The target is a STAS/SEC14 domain-containing protein from Cytophagales.

Target sequence: MTKELINPFGRVYLSIKEDSQNRLIYVNWMGYLTEENVKTGAKAYTQALADAGYNCVLNDTRLIIGSWDHSMDWVINEWAPSAAKAGLKRFAMLANPESFGESSASTFLNQLKSFEAKSFDNLETAKKWLAAYSTVK

Starting nanobody (VHH), numbered sequentially along the chain: QVQLVESGGGLVQAGDSLRLSCAASGRNYSFFEMGWFRQAPGKERERVASIDRLGRIRDYADSVKGRFTISRDNAKRTLYLQMNTLKPEDTAVYYCAALTSTGKLYWGQGTQVTVSS

All structures and effects on binding described here are computed, and none has been measured experimentally.

Under the binder changes D52W + D59L + G103K, predicted affinity for the target goes down sharply. In the starting design, CDR2 residues D52 and D59 only graze target R11 and F9, respectively, while G103 in CDR3 lies loosely beside target L33, T34, E35 and H70. The variant cannot be placed reliably. Added bulk or the shift toward positive charge may be responsible, and the starting design remains the baseline.

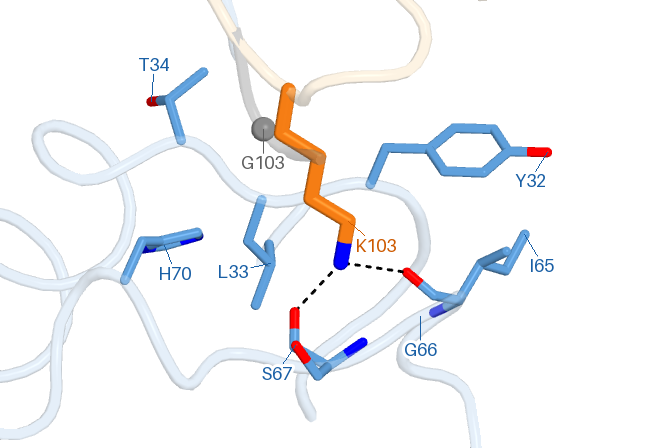
G103K near target Y32, L33, T34 and H70, with the old side chain gray, the new one orange and target residues blue. Each close-up shows one of several predicted models, with close polar atoms joined by dashes; some don't hold up in repeat predictions, and the text doesn't count them.

Round 2 tries S101I + G103I; binding to the target drops, per model. Binder S101 rests against target Y32 in the baseline, and G103 makes only glancing contacts. Two branched, hydrophobic side chains could restrict the shape of CDR3, but the variant has no dependable pose in which to check this. Neither change is kept.

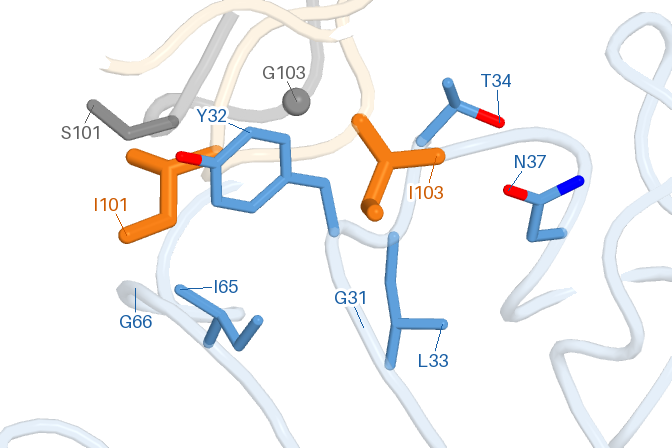
S101I + G103I superposed on the baseline pose, near target G31, Y32, L33 and I65.

Binding is evaluated for L99I + T102Y + L105I, all in CDR3, which together help predicted binding. The pose shifts. Binder residue 99 keeps its contact with target F9 and trades Y32 for R11. Where T102 only brushed target H70, Y102 lies against I65 and forms a backbone-to-backbone hydrogen bond with Y32. I105 extends the contact of L105 from target F9 to N7 and P8.

Elsewhere, binder T100 gains a backbone hydrogen bond to target R11, K104 meets Y32 and framework W107 meets P8, while binder F31 and S101 lose their contacts with Y32. Closer enclosure of the loop around target F9 plausibly contributes, although no single change can be credited. This variant becomes the baseline.

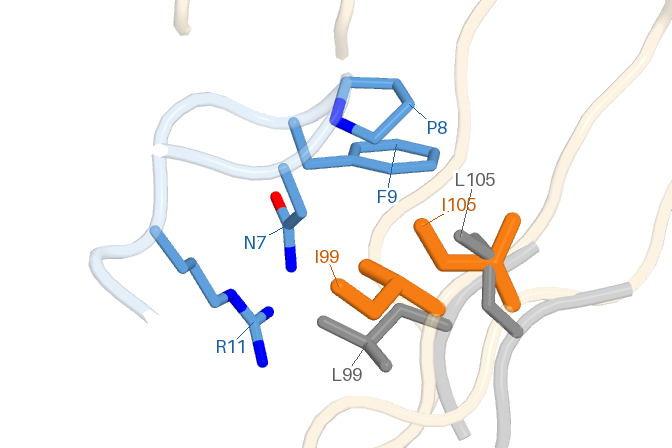
L99I + L105I beside target N7, P8, F9 and R11, with the earlier binder superposed on the variant's pose.

Once E33Y is made, the modelled interaction with the target is severely undermined. Binder E33, in CDR1, contacts target F9 and forms a salt bridge with R11. Y33 touches F9, R11 and Y32 and hydrogen-bonds to the Y32 backbone, but it cannot supply the negative charge.

The pose moves, bringing binder F32 against target Y32, R47 against G10, and S50 into a hydrogen bond with the F9 backbone. Binder R47 loses its own bond to that backbone, and I99 and T100 lose their contacts with R11. The new contacts apparently do not repay the lost pairing with R11, and E33 stays.

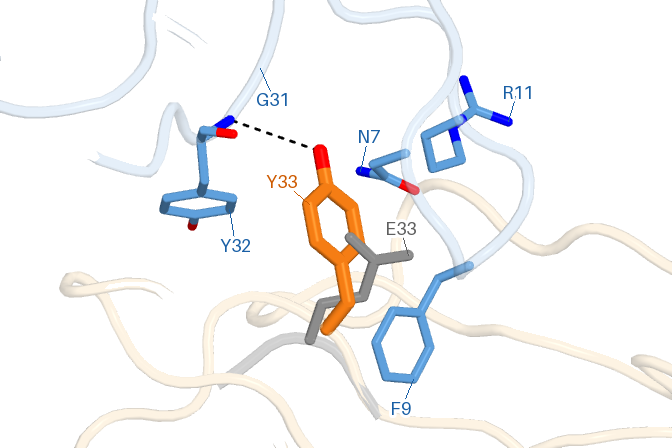
E33Y beside target F9, R11 and Y32, with the earlier binder superposed on the variant's pose.

In round 5 the binder receives G35P + Y102T + K104T. The predicted outcome for binding is a steep decline. In the baseline, CDR1 residue G35 sits at the edge of target F9, Y102 engages Y32 and I65, and K104 leans on Y32. No reliable complex emerges for the variant. The threonines shorten side chains facing this patch, and proline may distort the binder's strand, so either could account for the loss. The baseline is unchanged.

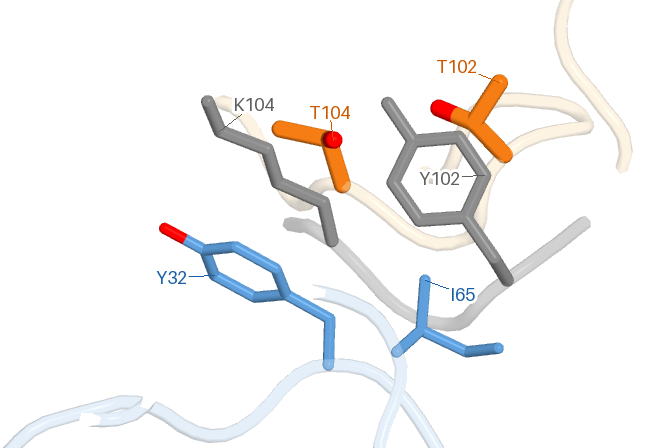
Y102T + K104T superposed on the baseline pose, near target Y32 and I65.

Under Y29F + G103D, computed affinity for the target goes up. Binder residue 29, in CDR1, has no persistent target contact as either tyrosine or phenylalanine. G103 only skims target N7, R11 and Y32, whereas D103 lies against R11 and forms a salt bridge with it. An acidic partner for this arginine is a plausible explanation, although the pair is not separated and an indirect effect of Y29F remains possible. Both changes enter the baseline.

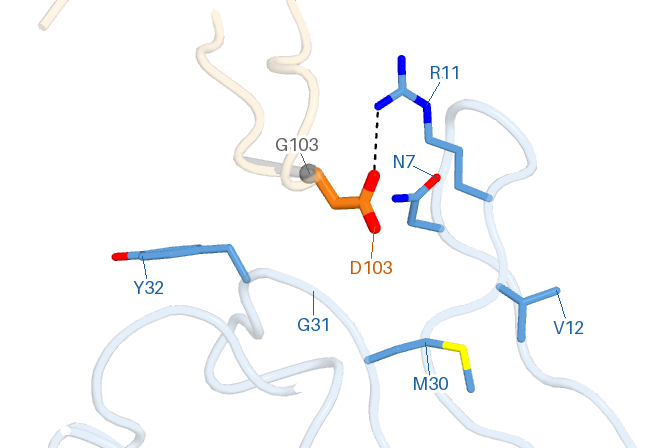
G103D beside target N7, R11, V12 and Y32.

Round 7 tries M34L + A98F + Y102L; binding to the target drops steeply, per model. Binder M34 (CDR1) and A98 (CDR3) have only marginal contact with target F9, while Y102 provides the backbone bond to Y32 and the contact with I65. The variant's placement is uncertain. Leucine may replace the aromatic ring poorly, or the other changes may disturb the base of the binder's loops. The set is discarded.

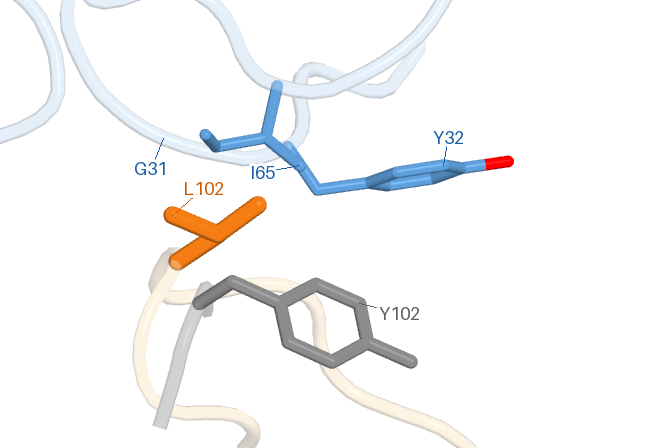
Y102L superposed on the baseline pose, near target G31, Y32 and I65.

Binding is evaluated for T100I + Y102L + I105N, which greatly hurt predicted binding. All three CDR3 positions engage the target in the baseline: T100 through its backbone bond to R11, Y102 at Y32 and I65, and I105 along N7, P8 and F9. Asparagine puts a polar amide where a hydrocarbon met proline and phenylalanine, but without a trustworthy pose the loss cannot be assigned to it. The baseline stands.

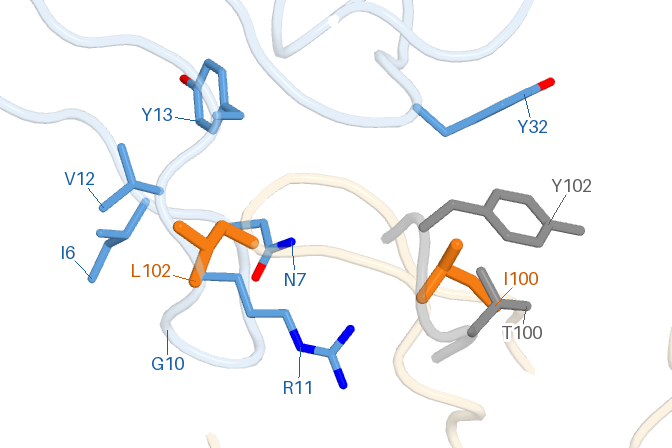
T100I + Y102L superposed on the baseline pose, near target R11, V12 and Y32.

Once I105Y is made, the predicted interaction with the target is strongly undermined. Binder I105 fits against target N7, P8 and F9, and the tyrosine variant yields no credible binding arrangement. Because this change is made alone, it suggests that the site suits a compact aliphatic side chain and has little room for a phenol ring. I105 is retained.

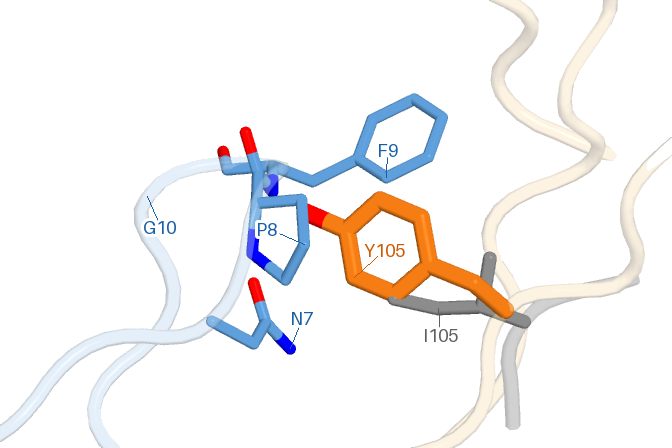
I105Y superposed on the baseline pose, near target N7, P8, F9 and G10.

Round 10 alters the binder by E33D + I99R. The computed outcome for binding is a large decline. Both original residues touch target F9, with E33 also forming a salt bridge to R11 and I99 resting against that arginine. The variant is not docked with any certainty. Aspartate keeps the charge but may fall short of R11, while arginine at 99 would bring a like charge beside it. Neither is carried forward.

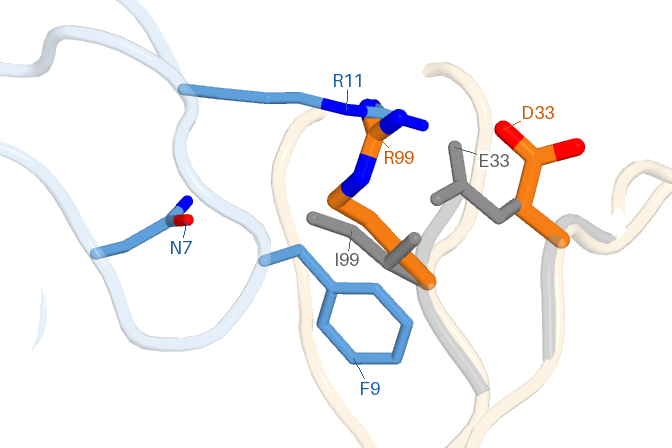
E33D + I99R superposed on the baseline pose, near target N7, F9 and R11.

Under A97Y + I99L + D103Y, predicted affinity for the target goes down substantially. In the baseline CDR3, A97 contacts target F9, I99 contacts F9 and R11, and D103 pairs with R11. The variant has no well-defined pose. Tyrosine at 97 could crowd F9, and tyrosine at 103 cannot form the salt bridge, while the effect of restoring the starting leucine at 99 is unresolved. The baseline is kept.

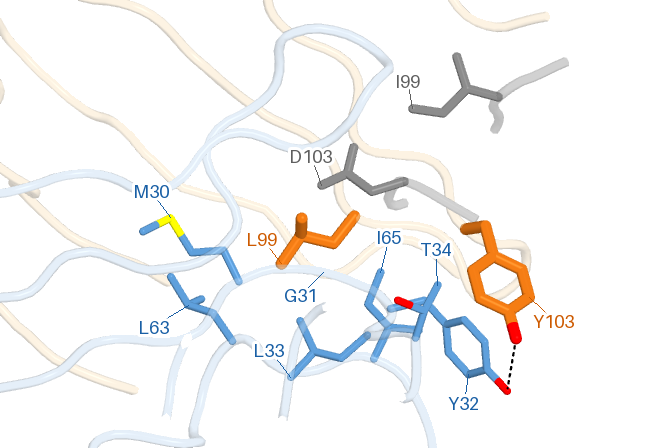
I99L + D103Y near target G31, Y32, L33 and I65.

Round 12 tries I99T + Y102T; binding to the target falls markedly, per model. Threonine keeps the branching of binder I99 but offers less nonpolar surface to target F9 and R11, and it lacks the ring of Y102, which lies against target I65. Weaker packing at either site is a reasonable inference, though no reliable pose supports it. Both changes are dropped.

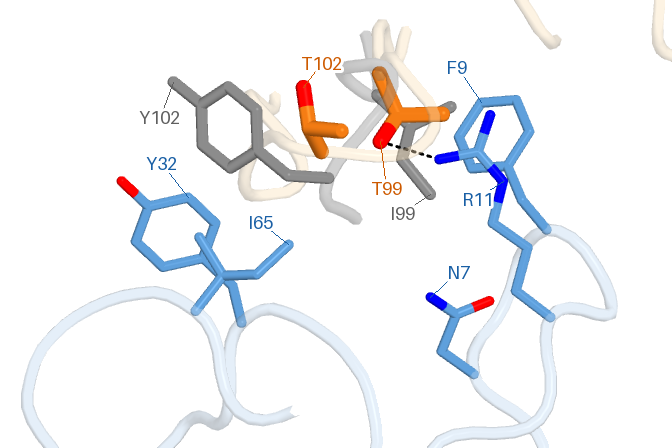
I99T + Y102T near target F9, R11, Y32 and I65.

Binding is evaluated for D103R, which hurts predicted binding. Binder R103 still lies against target R11 and gains a hydrogen bond to the V12 backbone, but the salt bridge is gone. Binder I99 loses its contact with R11, T100 loses its backbone bond to it, and R58 in CDR2 now places a positive charge nearby. This single change supports a preference for negative over positive charge beside R11, and D103 stays.

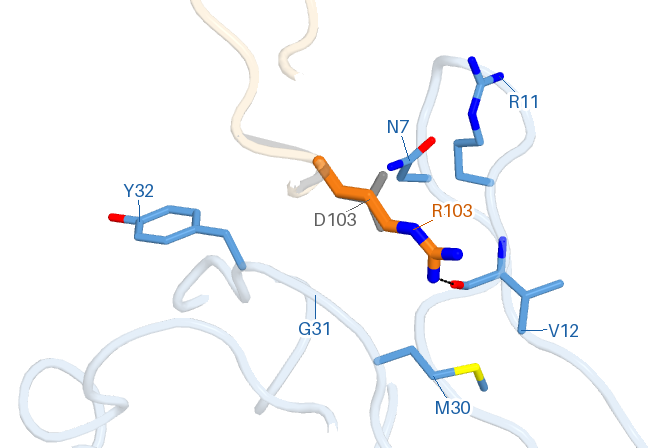
D103R beside target N7, R11, V12 and Y32.

Once T100I is made on its own, the modelled interaction with the target is badly undermined. Binder T100 bonds to target R11 through its backbone, which isoleucine could in principle also do, yet the variant cannot be positioned with confidence. The contacts do not explain the loss, although a polar side chain may help CDR3 hold its shape. The change is not kept, and it could by itself account for the result of round 8.

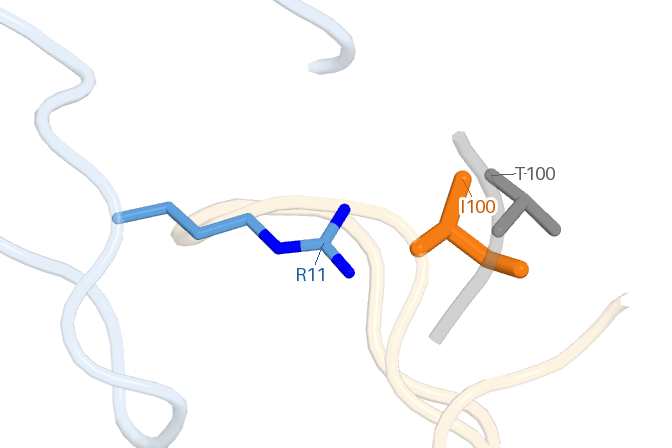
T100I superposed on the baseline pose, near target R11.

In round 15 the binder receives T100D. The predicted outcome for binding is an improvement. D100 keeps the backbone hydrogen bond to target R11 and adds no new contact, so the contacts again leave the result unexplained. A polar side chain may suit the loop, and extra negative charge may favor the approach to R11 from a distance; both ideas fit the result with isoleucine. T100D joins the baseline.

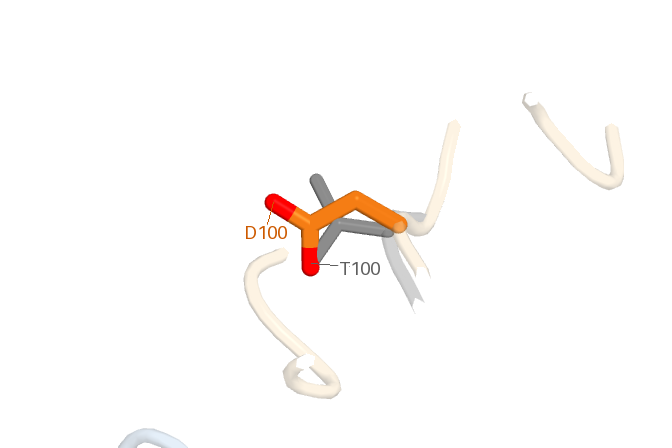
T100D, with no target residue close enough to be drawn.

Under A98F + I105L, computed affinity for the target goes down sharply. Binder residue 98 remains marginal to target F9 despite its new ring. L105 keeps the contacts with P8 and F9 but loses the one that I105 makes with N7. A poorer fit at 105 or strain from the bulk at 98 could be responsible, and the baseline is retained.

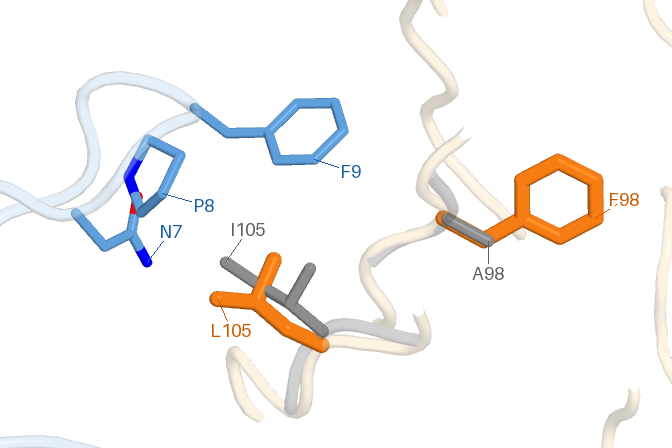
A98F + I105L beside target N7, P8 and F9.

The best design is the baseline from round 15, carrying Y29F + L99I + T100D + T102Y + G103D + L105I. It is predicted to bind far better than the starting design, and its interface is modelled with confidence.

Final sequence: QVQLVESGGGLVQAGDSLRLSCAASGRNFSFFEMGWFRQAPGKERERVASIDRLGRIRDYADSVKGRFTISRDNAKRTLYLQMNTLKPEDTAVYYCAAIDSYDKIYWGQGTQVTVSS

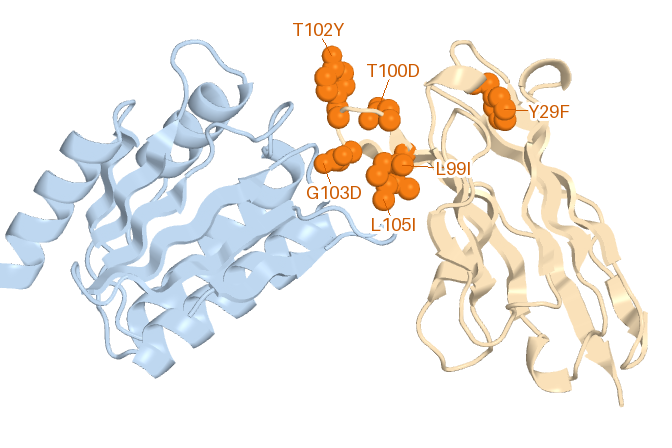
The whole final complex, with the target pale blue, the binder pale orange and side chains that differ from the start as orange spheres.

The predictions favor a binder that encloses target P8 and F9 with a largely nonpolar surface. Framework F37 and CDR3 residue I105 touch both, A97 and I99 touch F9, framework W107 covers P8, and framework R47 hydrogen-bonds to the F9 backbone. Target R11 is best met by acidic side chains, with salt bridges from binder E33 and D103 and a backbone bond from position 100, where aspartate is preferred to threonine. At target Y32 and I65, the favored arrangement has binder Y102 bonding to the Y32 backbone and lying against I65, with K104 alongside Y32, although Y102 is only ever varied together with other positions.

The single changes argue against tyrosine at binder positions 33 and 105, arginine at 103 and isoleucine at 100. Combined changes suggest, less firmly, avoiding bulk at 97 and 98, polar or charged residues at 99, and smaller side chains at 102. Across the interface, the predictions favor compact packing around target F9 and negative charge beside R11.